# Shaping a minibinder against a YlxR domain protein

The surface this minibinder covered lay across three helices of its target, a YlxR domain-containing protein from Actinomycetes. One helix presented V49, D50, D53 and V56, another L77, D78 and V81, and the last M93, A97, E98 and M101. Together they offered hydrophobic patches bordered by acidic side chains.

Target sequence: MVPVRTCIGSRRRASRSSLLRVVALSDGRVVADPKAVMPGRGAWLTPTVDAYDLAVKRRAFRRALRLDRDPDTSAVLDHIVGLPETTTERPDMTEQAERLMDN

Starting binder, 78 residues in four helices: NREERLERIIQIIRRFIPKFESPIIRRYIRRQIRLLREAEGEDARRRRRRILRRIFKLFRYDERKNGQGLAFLEALNQ

Computed backbone of the complex, before any changes:
């Protein structure tokens, strides 16, 4: 049986391997734990901007990680936007911008 | 030159920041612009490229939600 977890942003269930673990640090930040090896309470998030934005709007990081205030989640967003594109056939605006910078 | 081109790109990015619905994403982009301007030394070109990639991925996300990605791309190509 494959382990399944619920994304805190979208509330959809998915295999654990398709989700990003996130962990709260003692200094009030939430960070990405892509290898799922960091100690402490974790939560699971689909690694997309859509799911991240939903999690922020729903205050899901605070709730799932049992924090007393909304944490700084910017490190999670930074990780997500650094991932390679795996989806659509539309032109990649990132490549367009890099061409402009190099030219 | 590169500095003039970079400043032009920054001004275009700034024009579109207010159209993002999420205040957290707007704040993240503003922080990335500060990092973009602060990049110096032998790794500056690589760091700027990484920062711009992150910003532009957020415009791609917003394109699906609000449709502004095309207008942003058109502004870059002028």
């Amino acid at each position: 049986m494959v382990p399944v977890r619920t994304c805190i942003g979208s509330r959809r269930r998915a295999s654990r391997s398709s989700l990003l673990r996130v962990v709260a640090l003692s200094d009030g930040r939430v960070v990405a734990d892509p290898k799922a090896v960091m100690p402490g309470r974790g939560a699971w998030l689909t690694p997309t901007v859509d799911a991240y934005d939903l999690a922020v709007k729903r205050r899901a990081f605070r709730r799932a990680l049992r924090l007393d205030r909304d944490p700084d989640t910017s490190a999670v967003l930074d990780h997500i936007v650094g991932l390679p594109e795996t989806t659509t056939e539309r032109p990649d605006m990132t490549e367009q911008a890099e061409r402009l910078m190099d030219n | 030159n590169r500095e003039e081109r970079l400043e032009r790109i920054i001004q275009i990015i700034r024009r579109f920041i207010p159209k993002f619905e999420s205040p957290i994403i707007r704040r993240y982009i503003r922080r990335q612009i500060r990092l973009l301007r602060e990049a110096e030394g032998e790794d500056a070109r690589r760091r700027r490229r990484r920062i711009l990639r992150r910003i532009f991925k957020l415009f791609r996300y917003d394109e699906r939600k609000n449709g502004q990605g095309l207008a942003f791309l058109e502004a870059l190509n002028q």

Every structure and outcome here came from computational prediction, with no assay behind it. Each variant was compared with the parent sequence, meaning the best design up to that point.

## The binder's second helix

With Y28K, predicted affinity for the target fell. The binder's tyrosine had rested against the target's L77 and D78 and hydrogen-bonded to D78. Lysine might seem a natural partner for an aspartate, but the variant yielded no reliable bound structure, hinting that charge could not replace the ring.

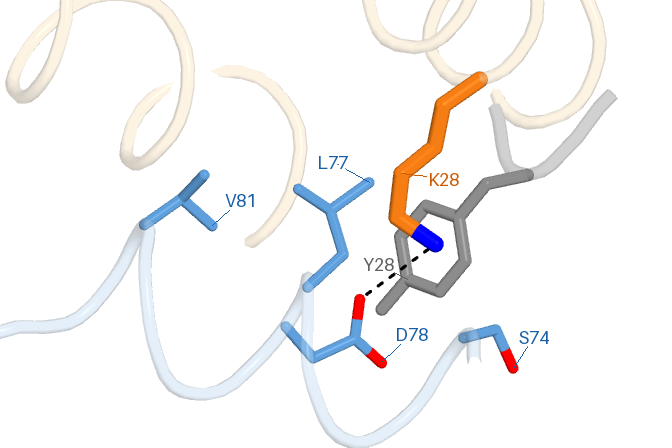
Y28K near the target's L77, D78 and V81, with the old side chain in gray, the new one in orange and target residues in blue. Each close-up shows one of several predicted models, with close polar atoms joined by dashes; the text counts only contacts that most of the models share.

I24H greatly improved predicted binding. Isoleucine had leaned on the target's V56, and histidine did the same, so the contacts did not explain the gain. A ring with polar nitrogens may have suited this partly polar surface better. The variant became the parent sequence.

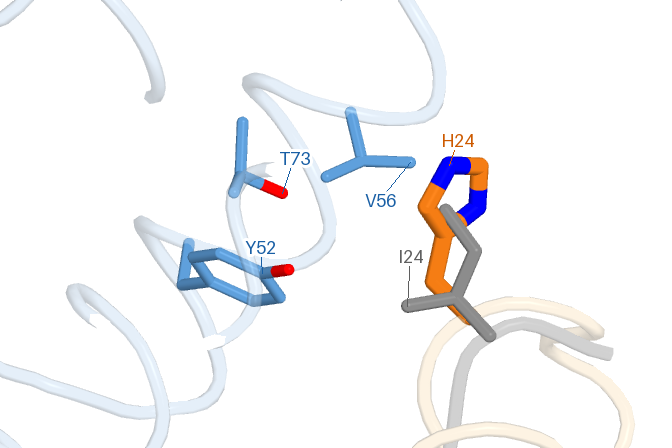
I24H beside the target's Y52, V56 and T73.

Relative to the new parent, R31K was expected to bind about equally well. The binder's arginine had hydrogen-bonded to the target's S74, which lysine only grazed. That bond apparently contributed little, and the parent kept R31.

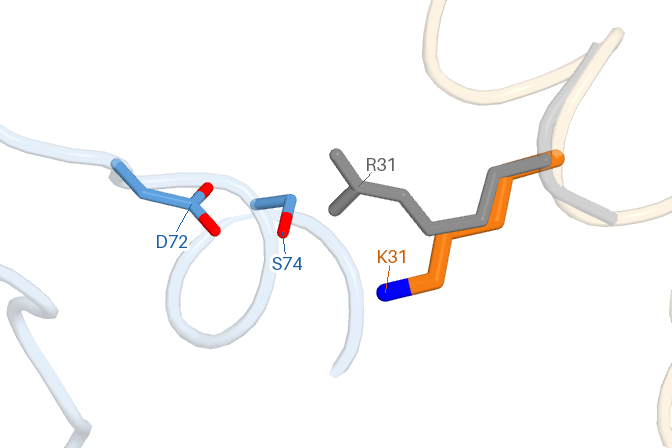
R31K with the target's D72 and S74.

## The third helix and the target's acidic rim

Between Y61K and the parent sequence, the prediction favored the parent by a wide margin. The binder's Y61 had lain against the target's V49 and D50, with a hydrogen bond to D50. Lysine held no lasting contact despite the nearby acids, probably because a flexible chain lacks the broad face of a ring.

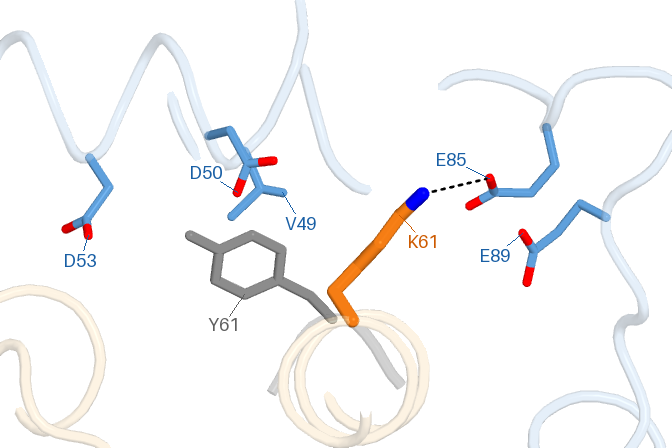
Y61K with the target's V49, D50, D53, E85 and E89.

With Y61F in place, modelled binding was reduced. Phenylalanine still covered the target's V49 and D50, but without a hydroxyl it could not hydrogen-bond to D50. The site seemed to reward both a ring and a donor, and tyrosine stayed.

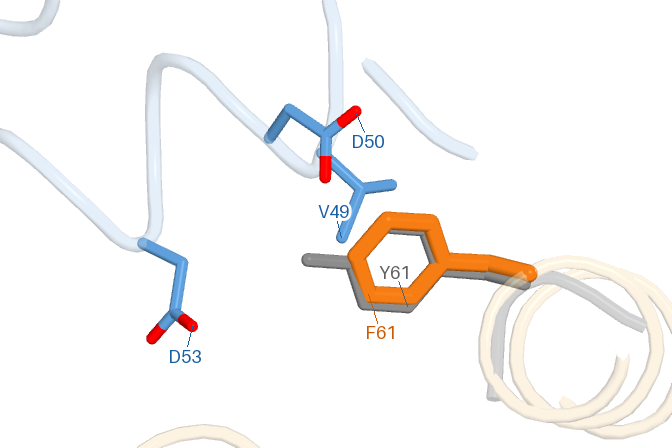
Y61F against the target's V49, D50 and D53.

Under R53S, predicted affinity stayed about level. The binder's arginine had touched the target's T94 and formed a salt bridge with E98, while serine merely brushed T94. Exposed ion pairs often add little because water competes for both charges, which may have applied here. The parent was retained.

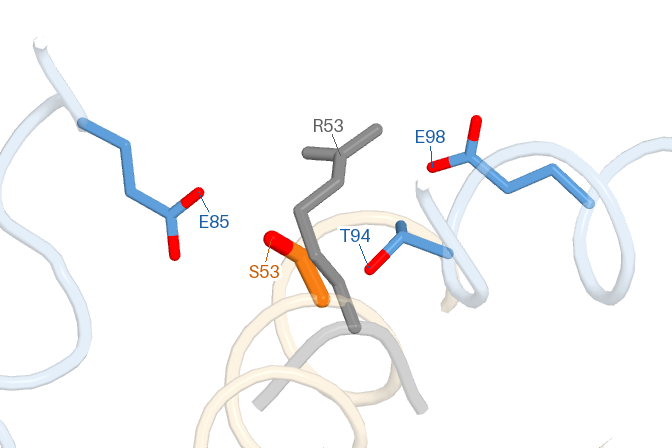
R53S near the target's E85, T94 and E98.

## The fourth helix and the target's L100

L76Y had no clear effect on computed binding. In this parent the binder's leucine made no consistent contact. Tyrosine reached the target's L100, and the binder's R5 also settled against the target's M101, but the added packing brought no evident benefit and the substitution was not kept.

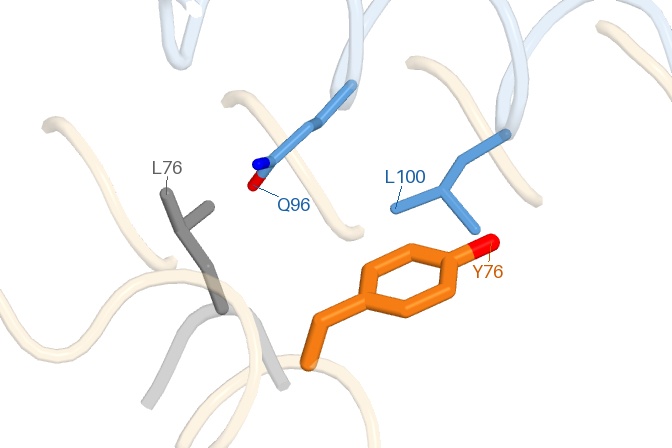
L76Y beside the target's Q96 and L100.

## Beside the target's D78 and D50

Compared with the parent, Y28F was predicted to bind less well. Phenylalanine preserved the packing against the target's L77, D78 and V81 but gave up the hydrogen bond to D78. Elsewhere, the binder's R54 gained a bond to the backbone of D78, and the binder's K57 lost its packing on the target's E85. The missing hydroxyl was the likeliest cause, and tyrosine remained.

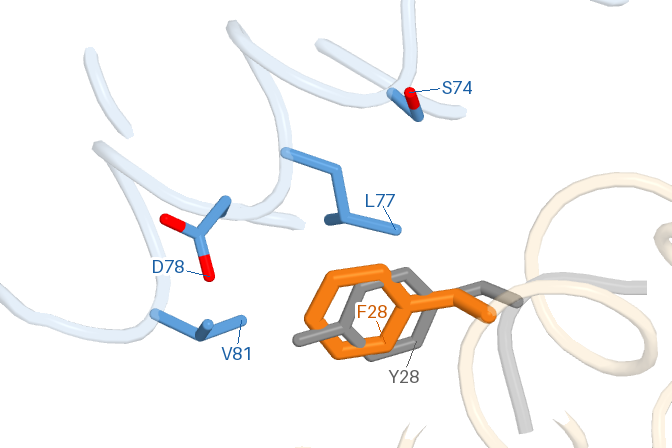
Y28F among the target's S74, L77, D78 and V81.

Y61W against the parent sequence gave the variant the predicted advantage. Tryptophan kept tyrosine's packing on the target's V49 and D50 and its hydrogen bond to D50, and extended onto D53. The binder's K57 also moved a backbone hydrogen bond from the target's V81 to I80, and the binder's R60 came to rest on the target's E89.

Indole offers a larger ring and an NH donor, a plausible reason it succeeded where phenylalanine and lysine had not. This variant, carrying H24 and W61, became the parent.

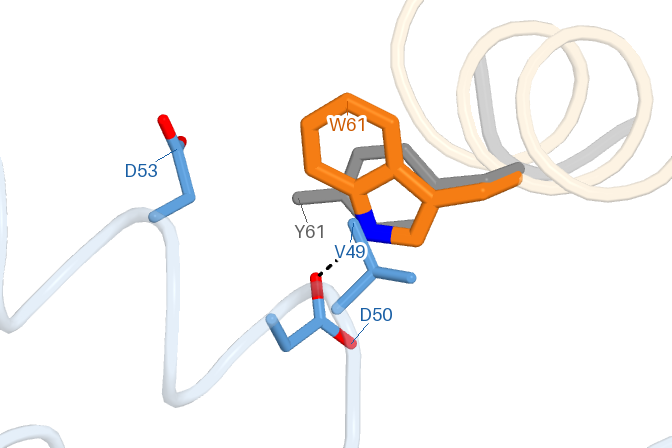
Y61W against the target's V49, D50 and D53.

## The third helix and its flanking loop

With R60L applied, predicted binding was maintained. The binder's arginine had lain along the target's E89, R90 and M93 and paired with the charge of E89. Leucine kept only the M93 contact, suggesting that the others were dispensable. With no gain, R60 stayed.

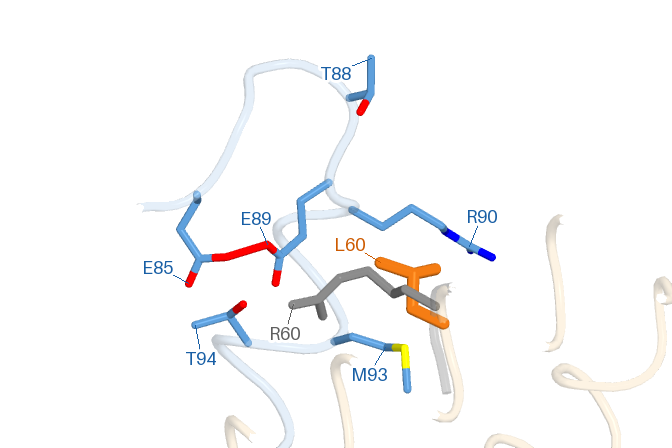
R60L with the target's E85, E89, R90 and M93.

After E42P, computed affinity held roughly steady. Neither residue at this binder loop position made lasting contact with the target. Some distant contacts shifted, including a new salt bridge from the binder's R60 to the target's D92, but the parent was unchanged.

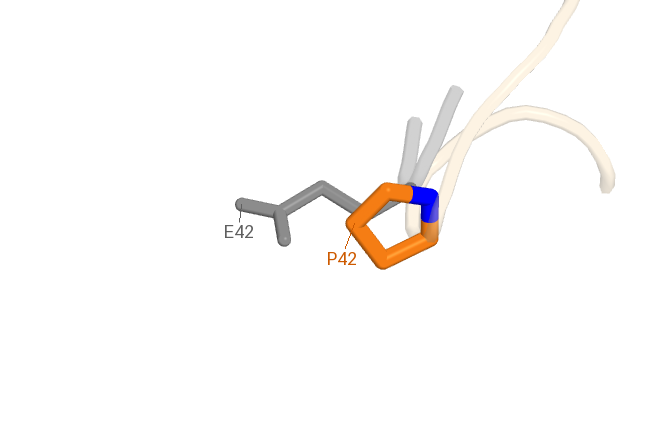
E42P, with no target residue close enough to be drawn.

R64E made little difference to modelled binding. The binder's arginine had no stable partner, and glutamate only skimmed the target's R90. The binder's R49 gained a salt bridge to the target's E98, while the binder's R60 lost some packing. Position 64 seemed too peripheral for even a charge reversal to matter, and arginine was kept.

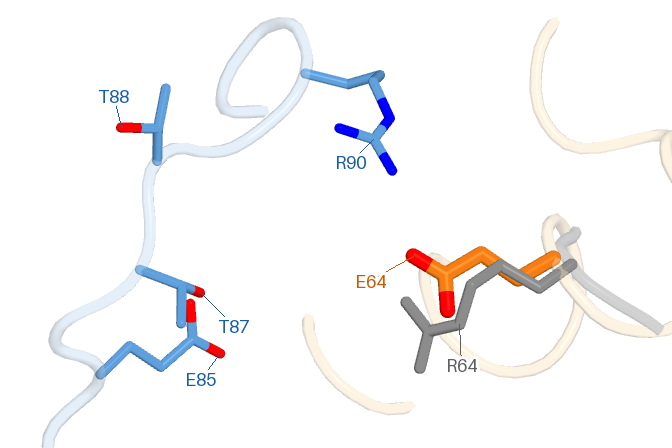
R64E near the target's E85, T87, T88 and R90.

Relative to the parent, K65R was predicted to bind about the same. Both side chains formed a salt bridge with the target's D50. Arginine also approached the like charge of the target's K57, and the binder's R60 lost its bridge to the target's E89. Either positive residue appeared adequate, so lysine stayed.

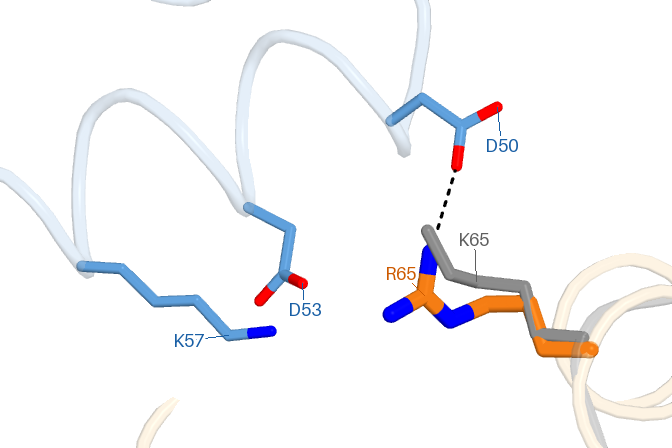
K65R with the target's D50, D53 and K57.

R54D and the parent sequence came out in a predicted tie. The binder's salt bridge with the target's D78 gave way to two negative charges close together, while packing on the target's V81 survived. The contacts did not explain this tolerance, though it suggested the bridge was not essential. R54 was retained.

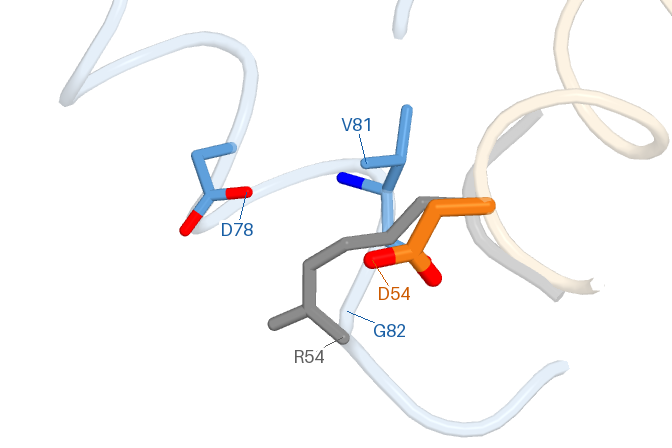
R54D beside the target's D78, V81 and G82.

## The second helix along the target's D53 and L77

With I25L, expected binding was essentially preserved. The binder's isoleucine had lightly touched the target's V49, D53 and L77, and leucine grazed only the latter two. The binder's S22 and H24 gained hydrogen bonds to D53, while its Y28 slipped off the target's V81. These changes may have offset one another, and the parent stood.

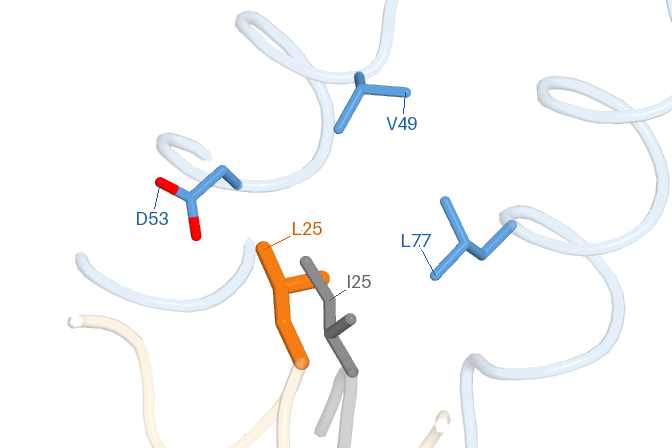
I25L near the target's V49, D53 and L77.

Under Y28R, predicted affinity dropped sharply. The binder lost the tyrosine that had packed on the target's L77, D78 and V81 and hydrogen-bonded to D78, and no dependable complex emerged. As with lysine, a long charged chain seemed a poor replacement for a ring on this largely hydrophobic patch. The substitution was discarded.

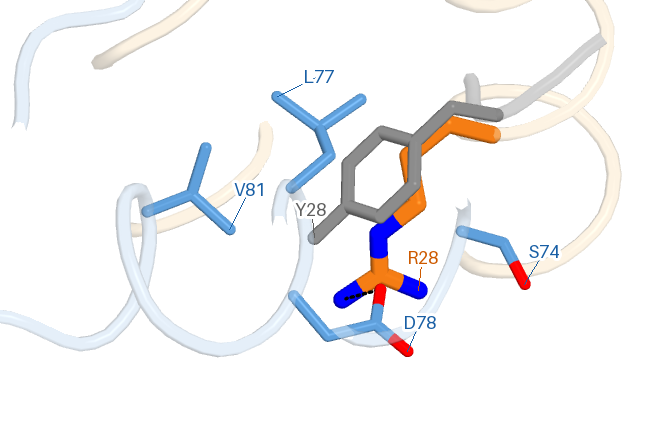
Y28R among the target's S74, L77, D78 and V81.

## What this target wants

The best design overall carried I24H and Y61W. It was predicted to bind far better than the starting binder, with a confidently modelled interface.

Final sequence: NREERLERIIQIIRRFIPKFESPHIRRYIRRQIRLLREAEGEDARRRRRRILRRIFKLFRWDERKNGQGLAFLEALNQ

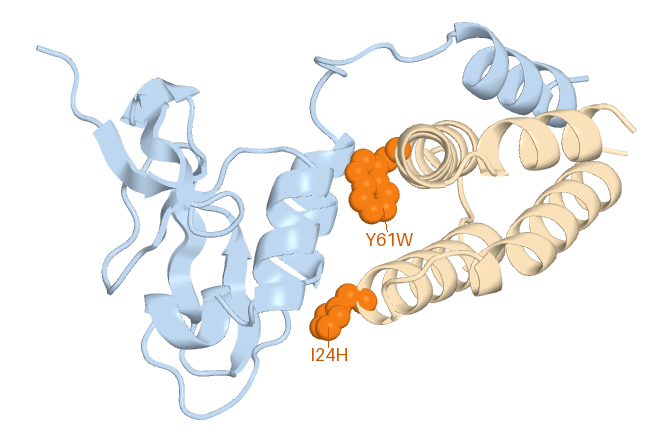
The final complex, with the target in pale blue, the binder in pale orange and the side chains that differ from the start as orange spheres.

The predictions favored three binder positions above the others tested. Position 24 did much better with histidine than isoleucine against the target's V56. Position 28 preferred tyrosine, covering the target's L77 and V81 while bonding to D78. Position 61 preferred tryptophan, spanning the target's V49, D50 and D53 while bonding to D50.

Hydrophobic contacts filled out the modelled interface, although these residues were never varied. The binder's L6, I9 and L52 met the target's M101, its F56, F72 and L73 met M93, and its L58 met V49 and V81.

Individual substitutions at the binder's charged positions 31, 53, 54, 60, 64 and 65 barely moved predicted binding. What the predictions disfavored was removing the hydrogen-bond donor at 28 or 61, or trading either ring for a positive chain. Beside the target's D50 and D78, they favored an aromatic side chain that could both pack and donate a hydrogen bond.